# Mutating a minibinder against a plant HIT domain protein

The target is a HIT domain-containing protein from land plants (Embryophyta).

Target sequence: MAVTSSSTLLLRNLSTVGRIAQSVRANSRIFSTGEMIRALPRIASPRSISSTRAAHNEEAAAKAASDTGAPTIFDKIIAKEIPSDIVYEDENVLAFRDINPQAPVHVLVIPKLRDGLTTLGKAEPRHIEVLGQLLHASKIVAEKEGIVDGFRVVINNGAEGCQSVYHLHLHVLGGRQMKWPPG

Starting binder sequence: DEERRQARQILDYLFKAVARFLKNGNSEKARRALEILIEYARSHGFREEFREKLVELLADHGDLRELLDELR

Folding the sequences together gives this model.
């Protein structure tokens, strides 16, 4: 039995081909991870000084905001009084791009009728249907944006949750590797 | 007070919207958002603050800078 019959064993060691495929996956991770982490100021992530400053500004905006029940900028967006990039709309739900995106895809999903939903914490049993509609719309948004293989839905609640607009809204985030833990 | 804080929040949103539409090359939406921002800043007493911020934002957008005359 000569050592030259080892060519079959070399083909088995070419399960290294699977390792080459792993290297290709690693490269795609690099593309999606490095640039986008800095765009999520509400999520505790590694930051440069400018990202740290942006995170402080968003926290300050959240602390300055209050839940008075008064109309918000989202009422003007719903009424089409302020331009926005609408991604999805039906009778009950509006989805539009965040003007300060924290990921390559960042879409806000909101109920068109606030019905006292200034925060998620104000939800009552009568809101179960619209909450389901909002989650379903978030899935539709992910399909439209081509991110169904990986996205995150976030609801910020109250000042410590960094909520700055007191009209319930879901963040749909994707287009990059989402990190764990989320905050 | 609360009313002044809300007005500032709305204006800050409009400022970011102008910046975002310009970055995305959406000149029509950028102009529309800017016109609304200017009217709101005038009617709520934020003329000077937002004129100063907009001068820098619109440095490379001379056609839009003409609208800042409304904030003098």
């Amino acid at each position: 039995m000569a050592v030259t019959s080892s060519s079959t064993l070399l083909l088995r060691n070419l399960s290294t081909v699977g390792r080459i495929a792993q290297s290709v996956r690693a490269n795609s991770r690099i593309f999606s991870t490095g640039e986008m982490i800095r765009a999520l100021p509400r999520i505790a992530s590694p930051r440069s000084i400018s990202s740290t400053r942006a995170a402080h500004n968003e926290e300050a905006a959240a602390k300055a905001a209050s839940d008075t029940g008064a109309p918000t900028i989202f009422d003007k967006i719903i009424a089409k009084e302020i331009p926005s990039d609408i991604v999805y709309e039906d009778e009950n739900v509006l989805a539009f791009r965040d003007i300060n995106p924290q990921a390559p895809v960042h879409v806000l999903v909101i109920p068109k009728l606030r019905d006292g939903l200034t925060t998620l914490g104000k939800a009552e049993p009568r809101h179960i249907e619209v909450l389901g509609q909002l989650l379903h719309a978030s899935k539709i948004v992910a399909e439209k944006e081509g991110i169904v293989d990986g996205f995150r839905v976030v609801i910020n609640n109250g000042a410590e949750g960094c909520q700055s607009v007191y009209h319930l809204h879901l963040h749909v985030l994707g287009g990059r590797q989402m990190k764990w833990p989320p905050g | 007070d609360e009313e002044r804080r809300q007005a500032r929040q709305i204006l800050d949103y409009l400022f970011k919207a102008v910046a975002r539409f310009l970055k995305n090359g959406n000149s029509e939406k950028a102009r529309r958002a800017l016109e609304i921002l200017i009217e709101y800043a005038r009617s709520h007493g934020f003329r000077e603050e937002f004129r100063e911020k907009l001068v820098e934002l619109l440095a490379d957008h001379g056609d839009l800078r003409e609208l800042l005359d409304e904030l003098r």

All structures and binding effects here are model predictions, not experimental findings.

## The first helix and the target's isoleucines

Q: The starting binder is our template, the design each trial must beat. Its Tyr13 rests on the target's Ile73, Ile77 and Ile99. Its Lys29 lies against the target's Pro83, hydrogen-bonds to the Ser84 backbone and forms a salt bridge with Asp85. What does Tyr13Met + Lys29Arg do to target engagement?

A: Engagement is predicted to be far weaker, and no reliable pose emerges. Methionine may cover the isoleucines less well than a broad ring, or arginine may fit the loop poorly.

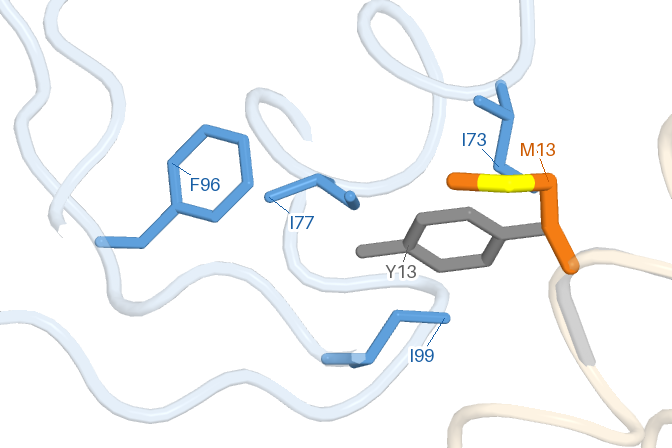
Tyr13Met is overlaid on the template's pose near the target's Ile73, Ile77 and Ile99, with the old side chain gray, the new one orange and target residues blue. Each close-up shows one of several predicted models, with close polar atoms joined by dashes; a bond that most other predictions lack is treated as absent in the text.

Q: The binder's Gln9 touches the target's Ala65, while its Arg32 contacts Pro83 and hydrogen-bonds to the Lys80 backbone. Would Gln9Lys + Tyr13Asp + Arg32His tighten or loosen the grip?

A: Loosen it greatly, in the prediction, leaving no dependable pose. Aspartate is a likely culprit, since burying a charge among isoleucines is costly.

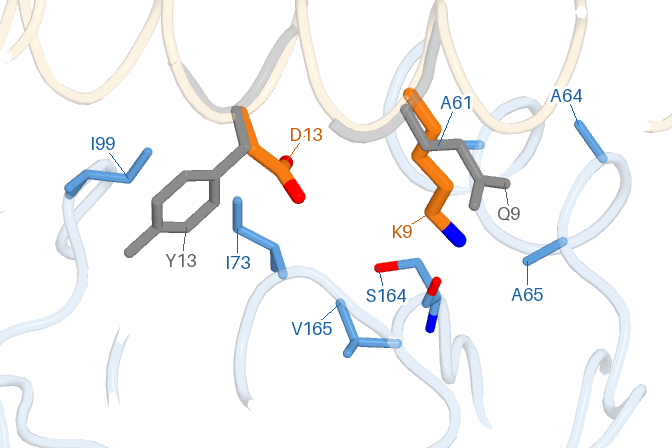
Tyr13Asp and Gln9Lys are overlaid on the template's pose near the target's Ala65, Ile73 and Ile99.

Q: The binder's Lys16 leans on the target's Ile99, and its Lys23 has no lasting contact. Is Lys16Gln + Lys23Glu a stronger binder than the template?

A: Yes, it is predicted to be stronger, and it becomes the template. The pose shifts, Gln16 grazes the target's Asn57, Ile99 and Asn100, and the binder's Tyr40 gains a hydrogen bond to the target's Lys76. Glu23 makes no steady contact. Shedding positive charge may help, though neither mutation is tested alone.

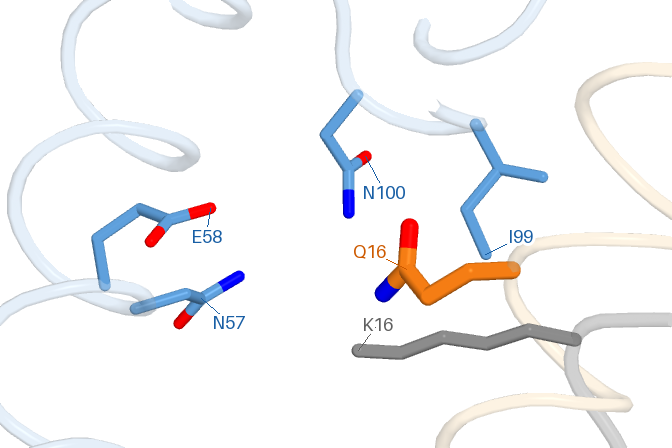
Lys16Gln is shown with the target's Asn57, Ile99 and Asn100.

## The second helix and the target's Pro83 loop

Q: The binder's Glu2 skims the target's Thr68 and Ala70, its Ile36 skims Glu81, Ile82 and Pro83, and its Lys29 still holds Pro83, Ser84 and Asp85. Is Glu2Leu + Lys29Gln + Ile36Met bad news for binding?

A: Yes, predicted binding suffers badly. In a shifted pose, Met36 sits more firmly on the target's loop, but Leu2 makes no steady contact and the binder's Arg32 leaves Pro83. Gln29 only brushes Pro83 and Ser84, so losing lysine's hydrogen bond and salt bridge probably outweighs the extra packing.

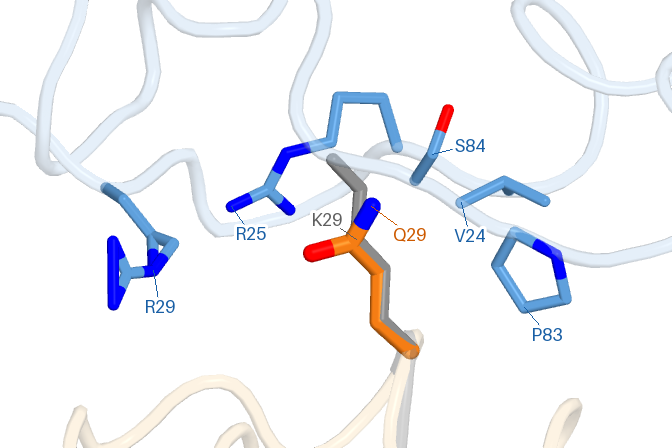
Lys29Gln is shown near the target's Pro83 and Ser84, with the old binder overlaid on the new pose.

Q: The binder's Leu14 rests on the target's Ile82, and its Tyr40 hydrogen-bonds to Lys76. Which binds more strongly, Leu14Phe + Tyr40Leu or the template?

A: The template, by a wide predicted margin. The variant has no trustworthy pose. Phenylalanine may crowd the target's Ile82, and leucine lacks tyrosine's hydrogen-bonding hydroxyl.

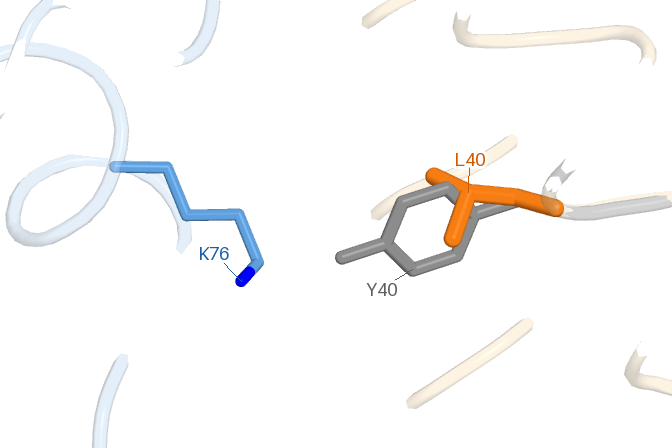
Tyr40Leu is overlaid on the template's pose beside the target's Lys76.

Q: The binder's Ala17 sits against the target's Ile99, and its Lys29 links to Ser84 and Asp85. What consequence do you expect from Ala17Pro + Lys29Leu?

A: Probably much weaker engagement, with the model unable to place the binder convincingly. Proline tends to disrupt a helix, and leucine cannot make lysine's polar bonds.

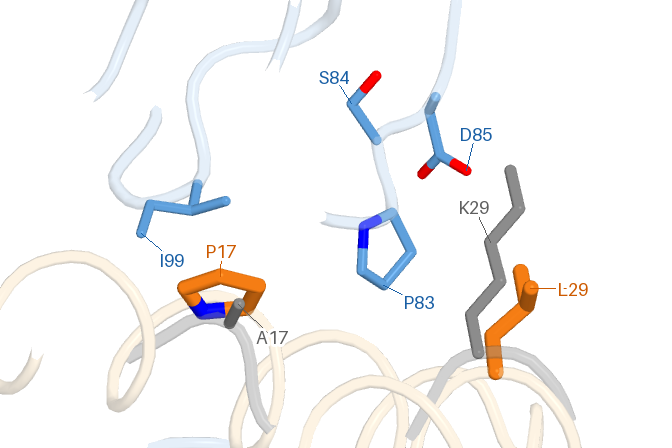
Lys29Leu and Ala17Pro are overlaid on the template's pose near the target's Pro83, Ser84, Asp85 and Ile99.

Q: The binder's Arg32 and Ala33 both lie against the target's Pro83. Would Arg32Lys + Ala33Val tighten or loosen the grip?

A: The model expects it to loosen. Both new residues still touch Pro83, but the pose moves, separating the binder's Tyr13 from the target's Ile82 and breaking the bond from Tyr40 to the target's Lys76. The bulkier valine may nudge the partners out of register.

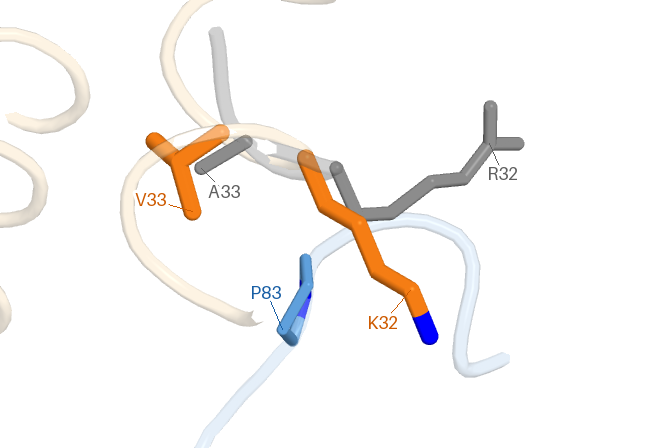
Arg32Lys and Ala33Val are shown with the target's Pro83.

Q: The binder's Ala17 contacts the target's Ile99, its Arg20 spans Ile99 and Pro101, and its loop residue Asn26 grazes Asp85. Does Ala17Leu + Arg20Glu + Asn26Glu bind more strongly than the template?

A: No, it is predicted to bind far more weakly. It docks differently, with Leu17 on the target's Pro83, Glu20 in a salt bridge with Arg47, and Glu26 without a steady partner. Leucine may be too large for alanine's place beside Ile99, and the new contacts apparently do not compensate.

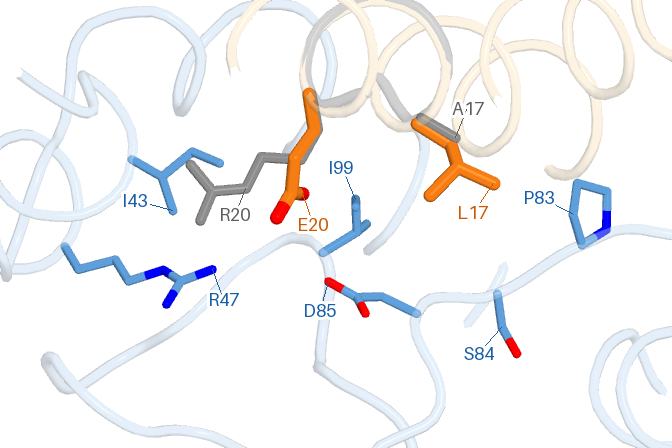
Arg20Glu and Ala17Leu are shown near the target's Arg47, Pro83 and Ile99, with the old binder overlaid on the new pose.

## Where both helices meet the target

Q: The binder's Ala19 has no regular target contact, while its Ala33 touches the target's Pro83. Is Ala19Gly + Ala33Ser bad news?

A: No, predicted binding rises, and this becomes the template. The pose adjusts, Gly19 remains out of contact and Ser33 only grazes Pro83. The contacts do not explain the gain.

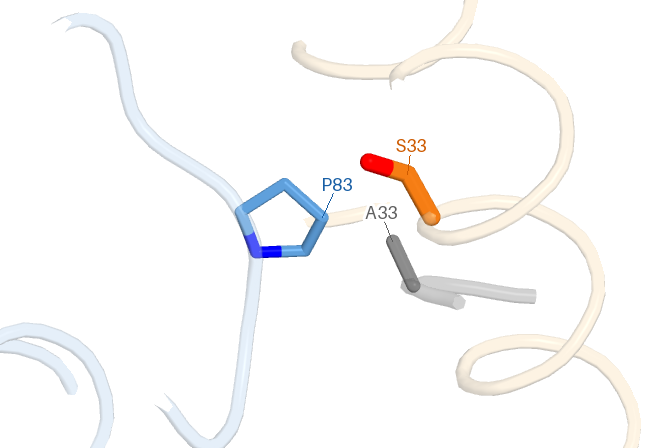
Ala33Ser is shown beside the target's Pro83.

Q: The binder's Ala17 meets the target's Ile99, and its Ile36 meets Ile82. How does Ala17Gly + Ile36Thr rank against the template?

A: The template is predicted to bind much more strongly. As the pose shifts, Gly17 hardly reaches Ile99, and Thr36 leaves Ile82 for a faint contact with Glu81. Both mutations remove nonpolar surface, which probably weakens the hold on these isoleucines.

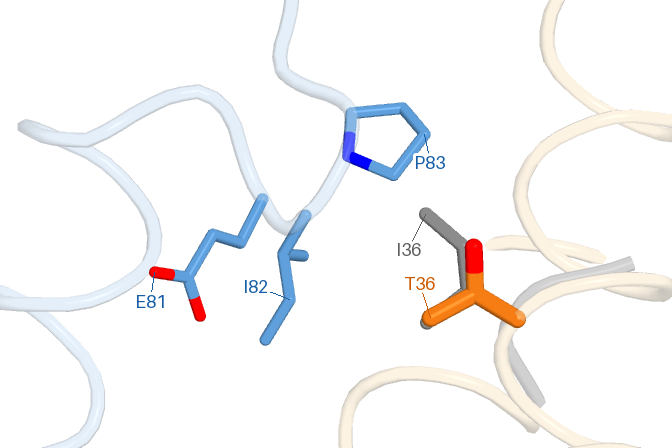
Ile36Thr is shown with the target's Glu81, Ile82 and Pro83.

Q: The binder's Phe21 covers the target's Pro83 and Ser84, with its Ile36 on Ile82. What do you predict for Phe21Trp + Ile36Lys?

A: Probably weaker engagement. In the altered pose, Trp21 lies on the target's Ser84 and Asp85, while Lys36 still reaches Ile82. Moving the ring off the proline and placing a charge near isoleucine could each carry a cost.

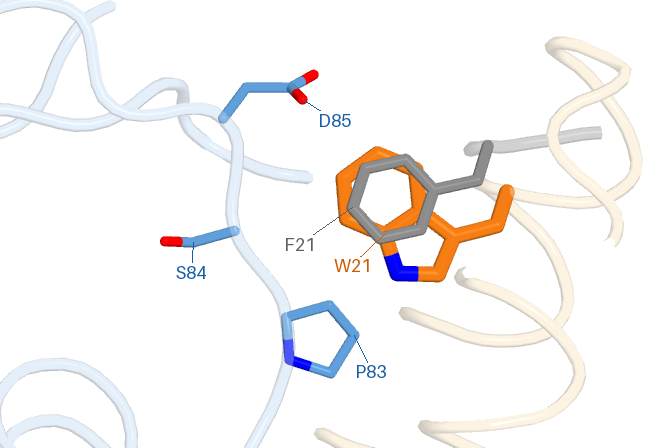
Phe21Trp is shown with the target's Pro83, Ser84 and Asp85.

Q: The binder's Glu2 now has no steady partner, and its Arg32 rests on the target's Pro83. Would Glu2Ala + Arg32Tyr tighten or loosen the grip?

A: Loosen it sharply, according to the model. Ala2 stays out of contact and Tyr32 keeps Pro83, but the binder shifts and its Phe21 loses the target's Ser84. Touching the proline seems insufficient, and arginine's reach or charge may matter too.

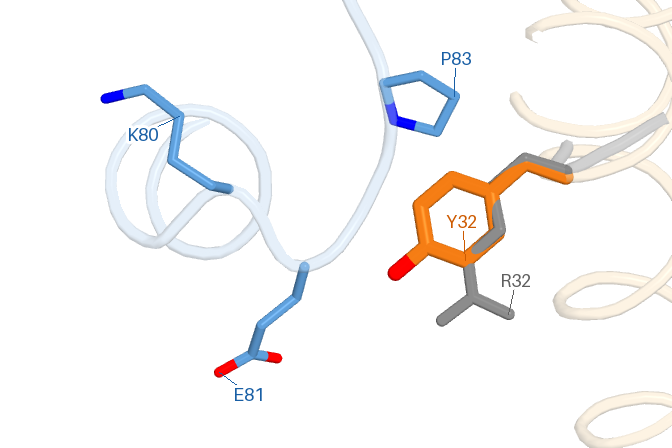
Arg32Tyr is shown with the target's Lys80, Glu81 and Pro83.

## The hydrophobic patch and its surroundings

Q: The binder's Gln6 brushes the target's Ala70, its Ile10 contacts Ile73 and Lys76, and its Leu11 has no stable contact. Is Gln6Arg + Ile10Leu + Leu11Val a stronger binder?

A: Yes, it is predicted to be, and it takes over as the template. With a shift in pose, Leu10 keeps its predecessor's contacts and adds the target's Ile82, Arg6 skims Pro71, and Val11 stays out of contact. Leucine's different branching may fit the patch better, though the credit belongs to the set. The binder's Tyr40 loses its bond to the target's Lys76, so that bond looks dispensable.

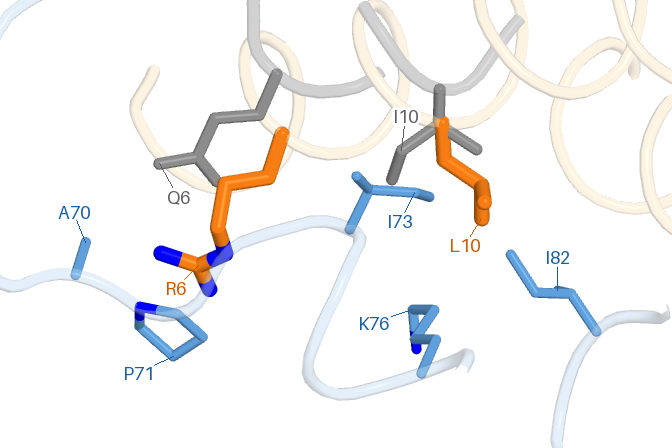
Ile10Leu and Gln6Arg are shown with the target's Pro71, Ile73, Lys76 and Ile82.

Q: The binder's Ser27 and Glu28, on the second helix, make no steady target contact. Is Ser27Phe + Glu28Ala bad news for binding?

A: No, the prediction is about neutral, and the template stays. The pose moves, but neither new residue engages the target, which probably explains why so little changes.

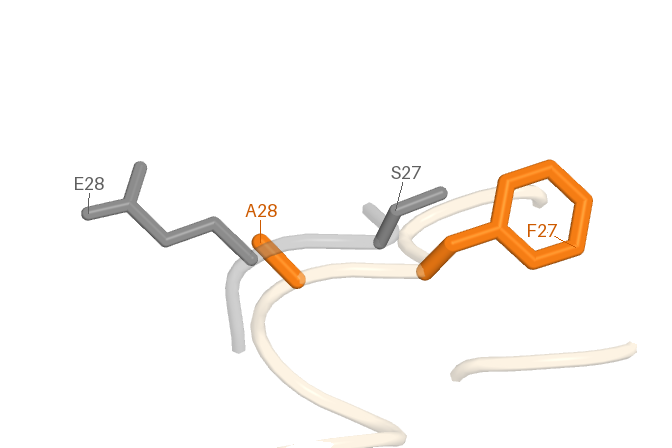
Ser27Phe and Glu28Ala are shown, with no target residue close enough to draw.

Q: The binder's Tyr13 now bridges the target's Ile73, Ile82 and Ile99, and its Arg32 remains on Pro83. Which binds more strongly, Tyr13Val + Arg32Phe or the template?

A: The template is predicted to be far stronger, and the variant finds no reliable pose. Valine is nonpolar but probably too short to span the isoleucines. Phenylalanine may also share the blame, since every variant lacking Arg32 has fared worse.

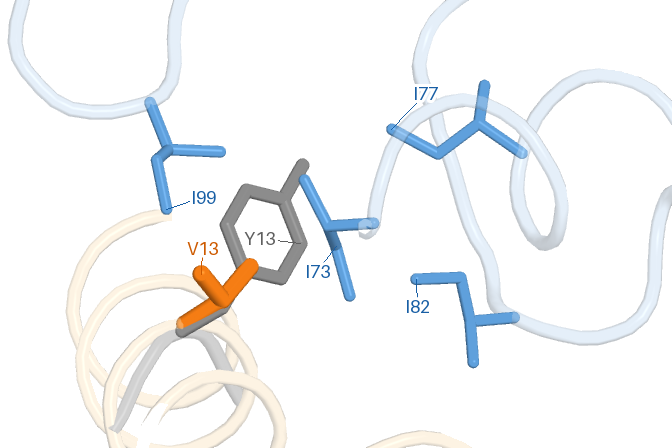
Tyr13Val is overlaid on the template's pose among the target's Ile73, Ile77, Ile82 and Ile99.

Q: The binder's Arg20 lies across the target's Ile99 and Pro101, and its Glu56, on the third helix, touches Thr52. What should Arg20Leu + Glu56Tyr do to engagement?

A: Probably weaken it. The pose shifts, Leu20 keeps Ile99 but misses Pro101, and Tyr56 has no steady contact. The binder's Ala17 also loses the target's Ile99. Arginine's long side chain may be what covers this stretch.

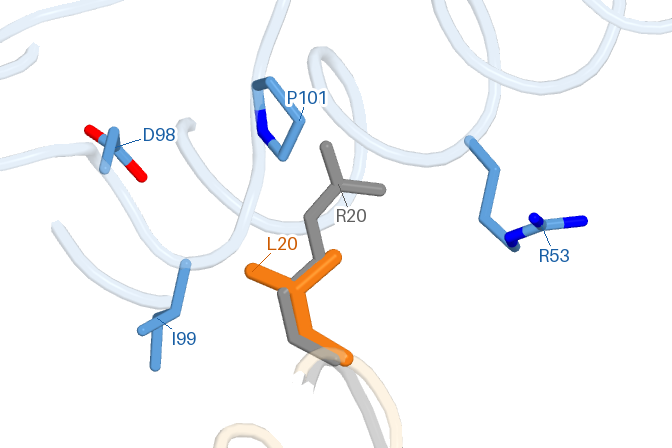
Arg20Leu is shown with the target's Arg53, Asp98, Ile99 and Pro101.

## The whole interface

The best design carries Gln6Arg + Ile10Leu + Leu11Val + Lys16Gln + Ala19Gly + Lys23Glu + Ala33Ser. It is predicted to bind far better than the starting binder, with a confidently modelled interface.

Final binder sequence: DEERRRARQLVDYLFQAVGRFLENGNSEKARRSLEILIEYARSHGFREEFREKLVELLADHGDLRELLDELR

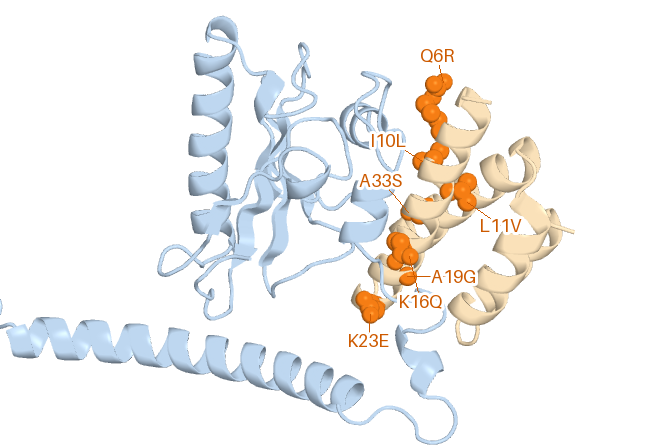
The final complex shows the target in pale blue, the binder in pale orange and the side chains that differ from the start as orange spheres.

The predictions favor close nonpolar cover for the target's Ile73, Ile82 and Ile99. The binder supplies it with a broad ring at Tyr13, aliphatic side chains at Leu10, Leu14 and Ile36, and a small one at Ala17, while the long Arg20 reaches the target's Pro101.

Along the target's Pro83 loop, they favor the binder's Phe21 and Arg32 against the proline, a small residue at position 33, and Lys29 bonding to the target's Ser84 backbone and Asp85. At the edge, the binder's Phe15 and Gln16 rest on the target's Arg53, and Glu23 forms a salt bridge with it.

Because mutations always come in groups, single-position lessons remain inferences. Still, the predictions argue against shrinking or charging the binder's Tyr13, swapping Ala17 for glycine, proline or leucine, putting polar residues at position 36, and replacing Arg20, Lys29 or Arg32, even with similar side chains.